# Nanobody design review: an Alteromonas plasmid stabilization protein

Target, plasmid stabilization protein from Alteromonas: MSNLTSYLLSKDAENDIREVVRYTLKNWGEKQVKLYRSALRNQFDKIGTNEVVCKYYSKTLPSVKFTIVKEHFIFYISPPNEKPIIIAVLHKSRDMVRHLSSRSKGTLY

Starting nanobody, numbered sequentially along the chain: QVQLQESGGGLVQAGGSLRLSCAASGSVSSDDMWTWYRQAPGKQREWVATMLSEDLTVYASSVEGRFTLSRDNAKNTVYLQMNSLKPEDTAVYYCNLSKNPSGYWGQGTQVTVSS

This is the structural model for those sequences.
Amino acid sequence: MSNLTSYLLSKDAENDIREVVRYTLKNWGEKQVKLYRSALRNQFDKIGTNEVVCKYYSKTLPSVKFTIVKEHFIFYISPPNEKPIIIAVLHKSRDMVRHLSSRSKGTLY
Amino acid sequence: QVQLQESGGGLVQAGGSLRLSCAASGSVSSDDMWTWYRQAPGKQREWVATMLSEDLTVYASSVEGRFTLSRDNAKNTVYLQMNSLKPEDTAVYYCNLSKNPSGYWGQGTQVTVSS
């Protein structure tokens, strides 16, 4: 991602966004995709400028914060004095603990 | 107060591998985040990877699938295994330890990948 943004995306977050776009296109069409992309981008920008009211995810991952846009949680971390990093964009119905934990294992499917 | 020392950098041909180490002196807890950054000459510092826990590591897209973070808690050390190295991976690599609210930096280790 460009150093011109106030935030960074992990590879997993990039993949999550692609899945959101694909699902939205399939179910609601191109107009809704544009609206959803804009909403996500606006929220990412607010994370980058520290303009969100965040919540903490769990005691087992105390550095992980999240916020909500539409039907998705945006998970991120904020290293001191560095750009925040978006690490996941997950639908509200997903099992958040299992999905976040499974990404670090590197296991074959 | 924590001090960090990176090691393992060097010169390697494209396609090769290196393992970087970052050893911390002082107390490190499971809540602390370990991050690798890199900076090539004339460029801004680039985020590489962050270990959030022993089970959760996140990577920049430029390195995902090629680089792997791991840790040895007994040695207070994290490792960055770098495989399939490319000339564009040439940079000084910096280790950072985030112990909210403070971050600590190592001095850096040079990685040079020749084509």

All structures here are computed, and every statement about binding comes from a predicted score for the interface, not from a measurement.

## CDR2 near target K11 and I87

Round 1 tests Y59F in the nanobody's CDR2, and the result is a large predicted loss. Y59 forms a backbone-to-backbone hydrogen bond with target K11, whereas the F59 variant cannot be placed on the target with any confidence. Phenylalanine lacks only the hydroxyl, which a backbone bond does not use, so the contacts leave the size of the effect unexplained.

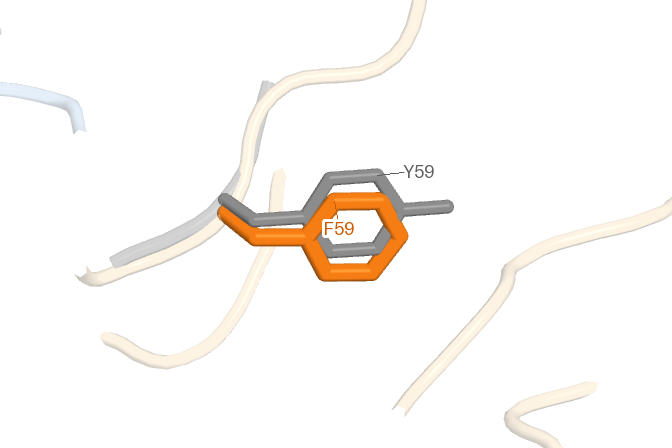
Y59F laid onto the parent's pose, with the old side chain gray and the new one orange; target residues, blue in these close-ups, are too distant to be drawn here. Throughout, dashed lines are the polar contacts of just the one model drawn; the text counts only contacts that most of the models share.

In round 2, the neighboring mutation V58L underperforms the parent in silico. Valine and leucine both rest against I87 on a target strand, so the extra carbon finds no new partner. Elsewhere, binder M33 loses touch with target S63. The longer side chain may disturb the seating of the nanobody.

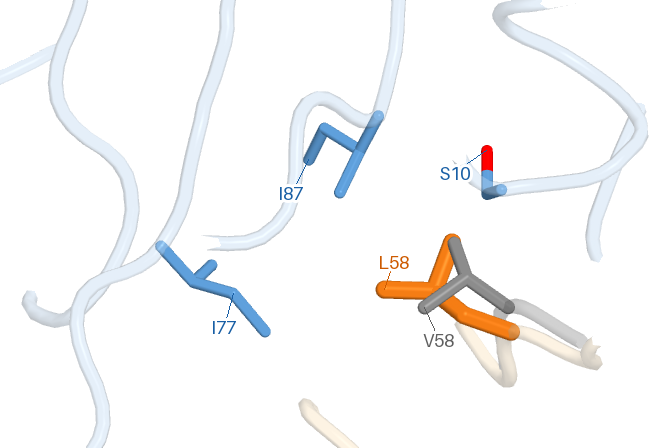
V58L with target S10, I77 and I87.

## CDR3 and the target's P80 loop

P101I, the CDR3 mutation of round 3, ranks worse in the prediction. Proline only grazes target P80, and isoleucine comes no closer to a real contact. The added hydrophobic bulk appears to go unused, though the contacts give no clear cause for the drop.

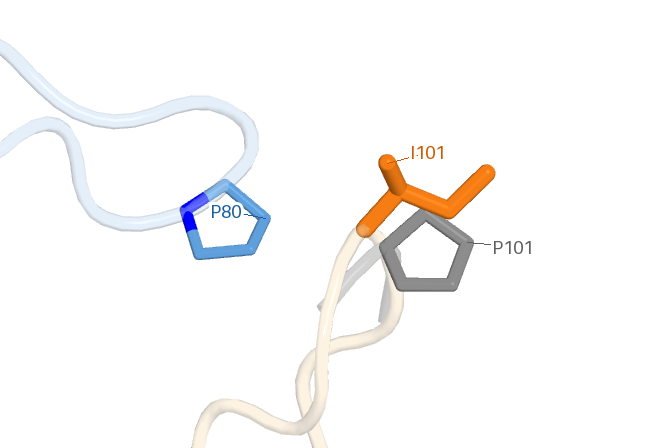
P101I beside target P80.

Round 4 brings G103N, also in CDR3, which is inferior by the score. Glycine makes only marginal contact with target P80, while asparagine lies against it and hydrogen-bonds to its backbone. However, binder S98 gives up its own contact with P80. The new bond may simply be a poor trade for the existing arrangement.

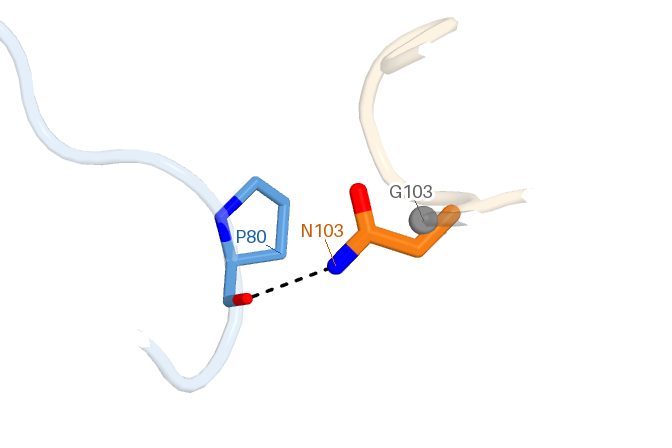
G103N beside target P80.

## The CDR1 and CDR2 loops

L56E, in round 5, is predicted to impair binding severely. This CDR2 leucine packs against target L61, L100 and S104 and forms a backbone hydrogen bond with S104. With glutamate the pose moves, only the L61 contact survives, and binder D55 also loses its backbone bond to S104. A carboxylate is costly to strip of water, which probably makes it a poor match for a site lined with leucines.

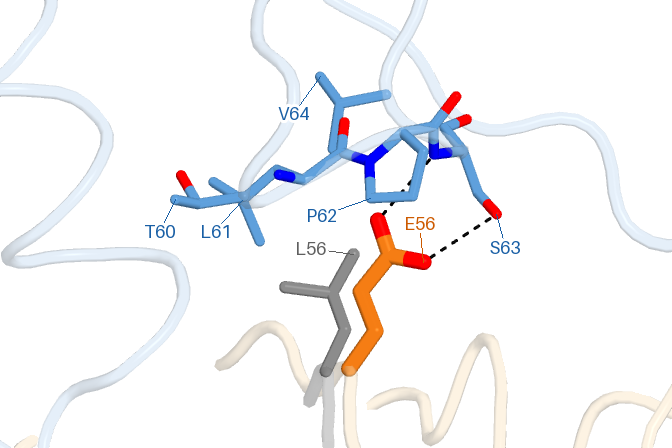
L56E, with the old binder laid onto the new pose, beside target T60, L61, P62, S63 and V64.

Round 6 makes D31N in CDR1 and yields a predicted gain. Aspartate and asparagine both sit against P62 in a target loop, so the contacts do not account for the difference. One plausible reading is that a neutral amide is easier than a charge to hold against a proline ring. The D31N design becomes the parent.

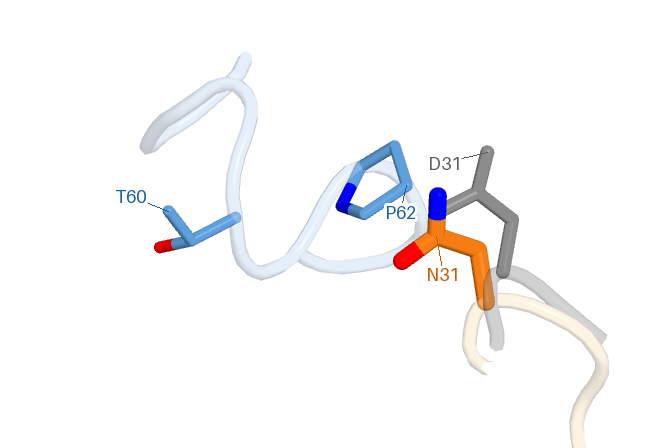
D31N with target T60 and P62.

With T57I in round 7, the computed ranking is essentially unchanged. This CDR2 position makes a backbone hydrogen bond with target S104 both before and after the mutation. Neither side chain adds packing, which would explain why exchanging a hydroxyl for a hydrocarbon matters so little. The parent keeps T57.

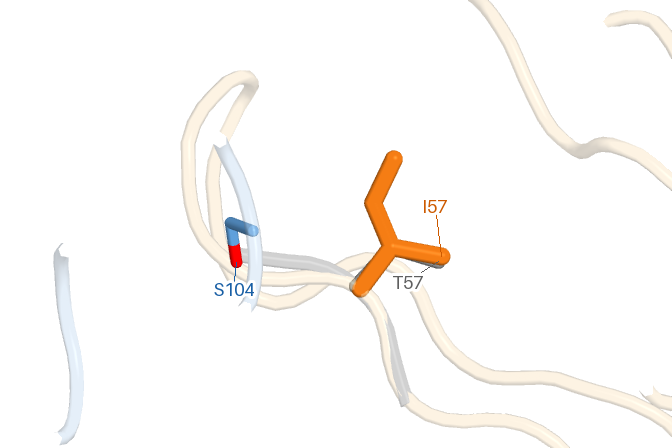
T57I beside target S104.

Round 8 tries L52I in CDR2, which outperforms the parent in silico. Leucine touches target I77, and isoleucine keeps that contact while also reaching I87. The two isomers are equal in size, but isoleucine branches nearer the backbone, and that shape seems to fit better across these nonpolar strand residues. L52I is carried forward with D31N.

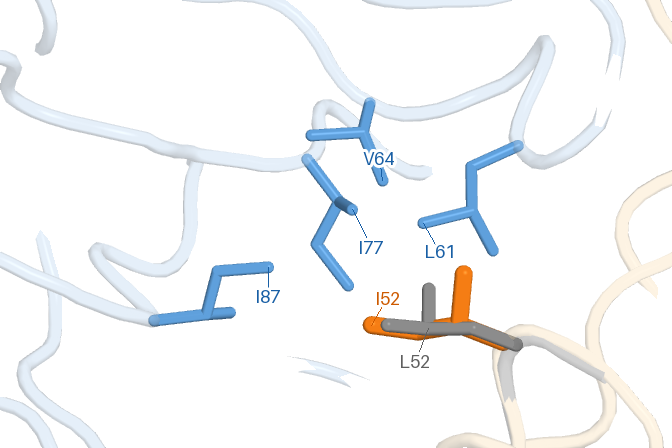
L52I with target L61, V64, I77 and I87.

Next door, S53I in round 9 ranks far worse by the score. Serine just brushes target L61, and with isoleucine the prediction no longer settles on a reliable pose. A bulky, branched residue may crowd the target or distort CDR2, but there is no dependable complex in which to check either idea.

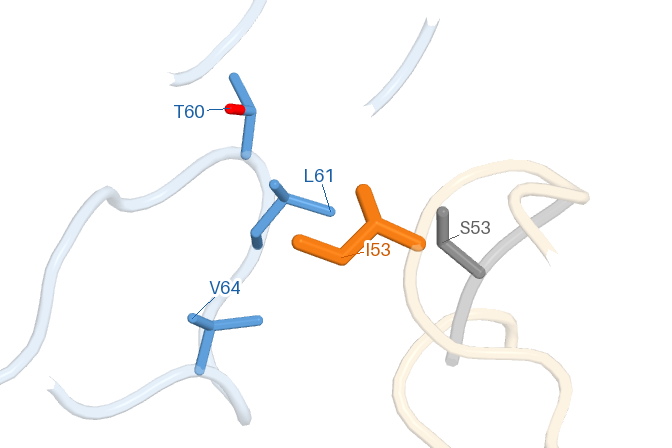
S53I laid onto the parent's pose, with target T60, L61 and V64.

Round 10 returns to binder position 58 with V58F, for a predicted loss. The ring meets target I87 as valine does, but binder I52 loses its contact with that same residue. Leucine and phenylalanine each enlarge this position and each cost a contact elsewhere, suggesting that compact valine leaves the rest of the interface room to fit.

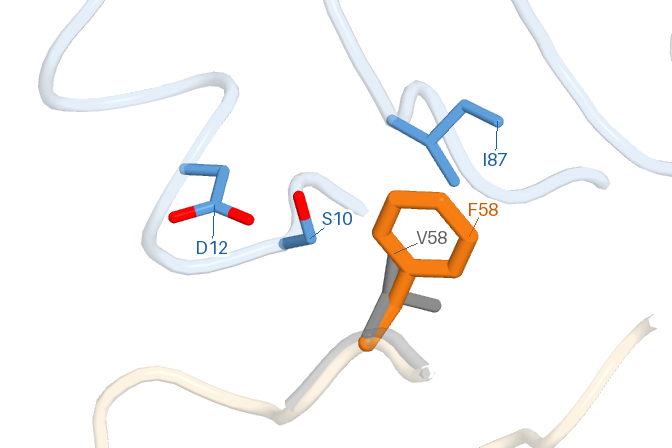
V58F with target S10, D12 and I87.

## Near target P80 and L100

P101D, in round 11, scores about level with the parent in the prediction and is not kept. Like proline, aspartate scarcely reaches target P80. Binder L56 loses its contact with target L100, with no evident cost. A charge appears tolerable at this CDR3 position, perhaps because it can stay in water.

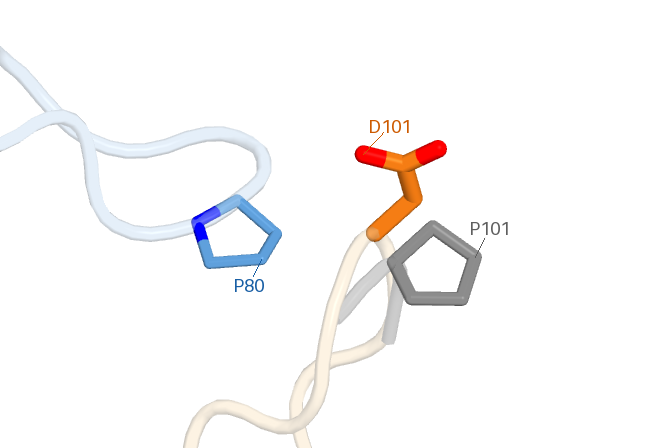
P101D beside target P80.

In round 12, L56Y is predicted to improve binding. Tyrosine retains the leucine's packing against target L61, L100 and S104 and extends it to I87, although the backbone hydrogen bond to S104 disappears. The broad, uncharged ring probably repays that loss by spanning nonpolar residues from a loop, a strand and a helix of the target. The parent is now D31N+L52I+L56Y.

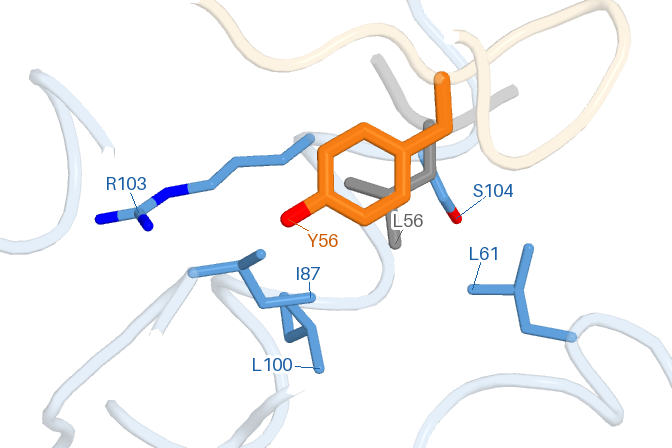
L56Y with target L61, I87, L100, R103 and S104.

## CDR3 along target S78 to E82

Round 13 introduces S98Q in CDR3, and the variant is inferior by the score. Serine and glutamine both lie against target P80, and the longer amide picks up no hydrogen bond. It may be paying for its size and flexibility without any return.

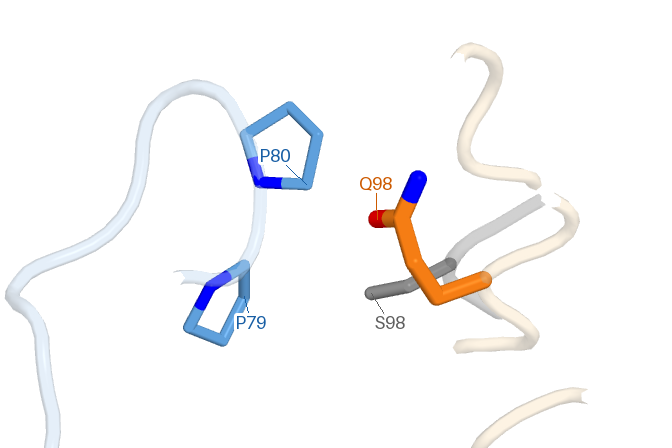
S98Q with target P79 and P80.

S98R follows in round 14 and underperforms in silico. Arginine preserves the serine's contact with target P80 and adds a hydrogen bond to the backbone of S78. Since both long replacements fall behind, with or without a new bond, the position seems to prefer a small side chain.

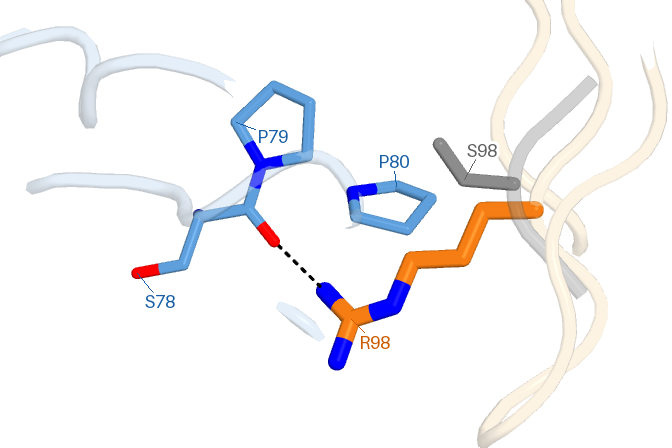
S98R with target S78, P79 and P80.

For G103R in round 15, the outcome is a predicted loss. Where glycine hardly meets target P80, arginine hydrogen-bonds to the P80 backbone, leans on N81 and forms a salt bridge with E82. These contacts look favorable and do not explain the result. As with asparagine here, the polar bonds may not repay the cost of desolvating and ordering the side chain.

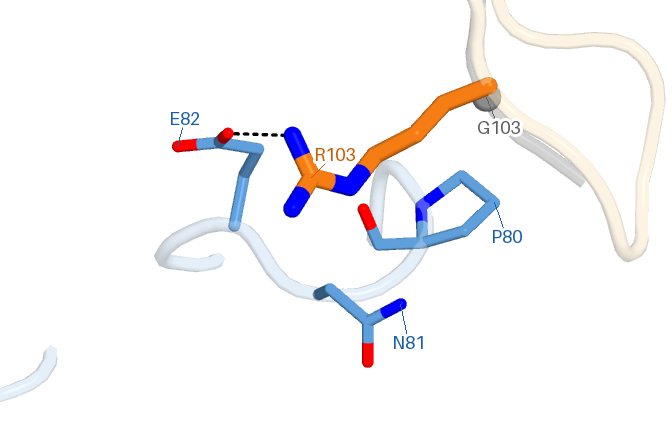
G103R with target P80, N81 and E82.

Round 16, P101N, leaves predicted binding about where it is. Asparagine, like proline, stays at the fringe of target P80. Both small polar replacements are tolerated here while isoleucine is not, a pattern consistent with a position that mostly faces solvent. P101 stays in the parent.

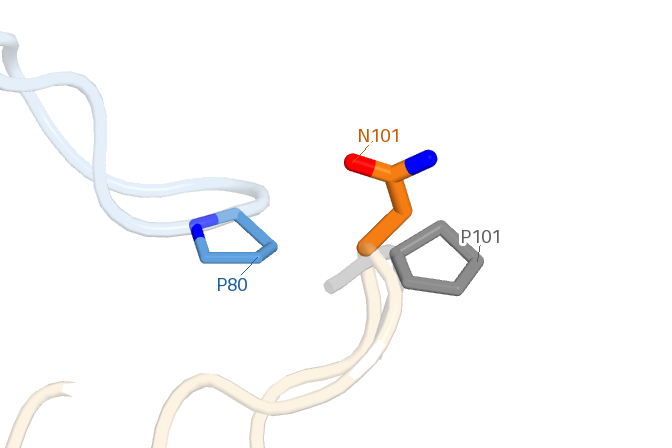
P101N beside target P80.

G103P, in round 17, is on a par with the parent in silico and is not adopted. Proline turns the glycine's glancing contact with target P80 into proper packing, with no net benefit. Its tolerance suggests that glycine's flexibility is not essential, and that the trouble with asparagine and arginine lies in their polar side chains.

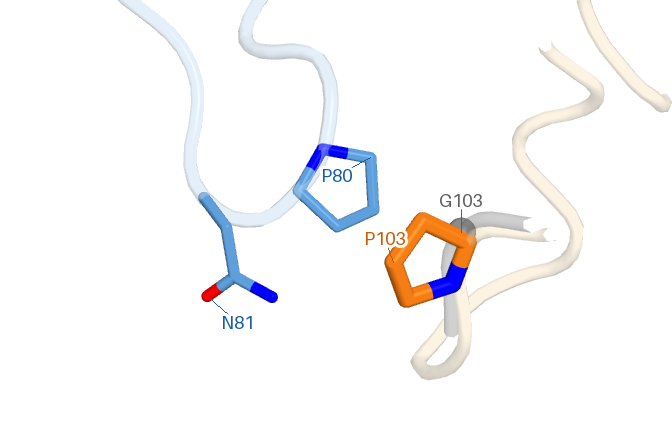
G103P with target P80 and N81.

## The nonpolar surface around target I77 and I87

Round 18 tests Y56R, which ranks worse than the parent by the score. Tyrosine covers target L61, I87, L100 and S104, and of those packing contacts arginine retains only S104. It gains a salt bridge with D12 and a hydrogen bond to the L100 backbone, but also presses against the positively charged R103. Binder I52 loses target I87 as well. Together with L56E, this suggests that the site values nonpolar coverage over a charge of either sign.

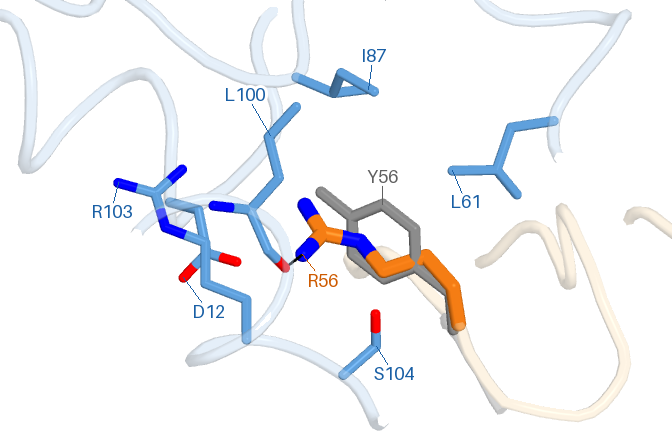
Y56R with target D12, L61, I87, L100, R103 and S104.

In round 19, the CDR1 mutation M33K is predicted to impair binding. Methionine reaches target S63, I77 and P79, whereas lysine touches only S63. The side chains are similar in length, but the charged tip probably avoids the nonpolar isoleucine and proline, and their packing is lost.

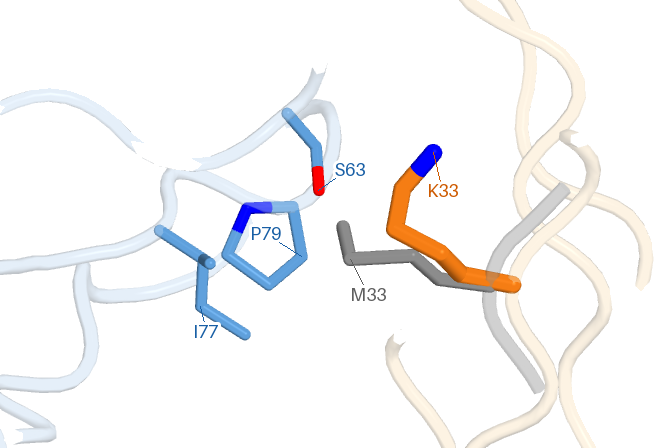
M33K with target S63, I77 and P79.

## The whole interface

The best design overall is D31N+L52I+L56Y. It is far superior to the starting nanobody by the score, and its interface is predicted with confidence.

Final nanobody: QVQLQESGGGLVQAGGSLRLSCAASGSVSSNDMWTWYRQAPGKQREWVATMISEDYTVYASSVEGRFTLSRDNAKNTVYLQMNSLKPEDTAVYYCNLSKNPSGYWGQGTQVTVSS

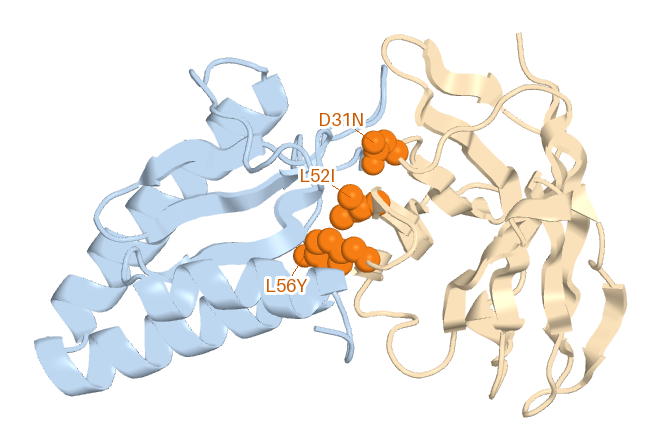
The final complex, with the target pale blue, the binder pale orange and the side chains that differ from the start shown as orange spheres.

The predictions favor well-fitted, uncharged side chains over the target's nonpolar surface. Binder M33, T50 and I52 cover target I77, while I52, Y56 and V58 converge on I87. Of the residues tried, the preferred ones are methionine at 33, isoleucine at 52, compact valine at 58 and tyrosine at 56, where the ring also reaches target L61, L100 and S104. Against target P62, neutral asparagine at binder position 31 is favored over aspartate.

The framework supplies further modelled contacts. Binder W47 packs against target L8, S10 and I85, and binder Y37 and W105 meet target E82, which forms a salt bridge with binder R45. Binder S61 and E64 lie against target K11, with S61 also hydrogen-bonding to target E14. None of these positions is mutated here, so their individual worth is untested.

The predictions also favor keeping binder Y59, whose backbone pairs with target K11, and the small serines at 53 and 98. Binder position 57 tolerates isoleucine, 101 tolerates aspartate or asparagine, and 103 tolerates proline, all without gain. The changes to avoid are charges at 33 or 56, extra bulk at 53, 58 or 98, isoleucine at 101 and asparagine or arginine at 103. Around the target's P80 loop, added hydrogen bonds and a salt bridge bring no predicted benefit, while closer nonpolar packing around target I87 accompanies two of the gains.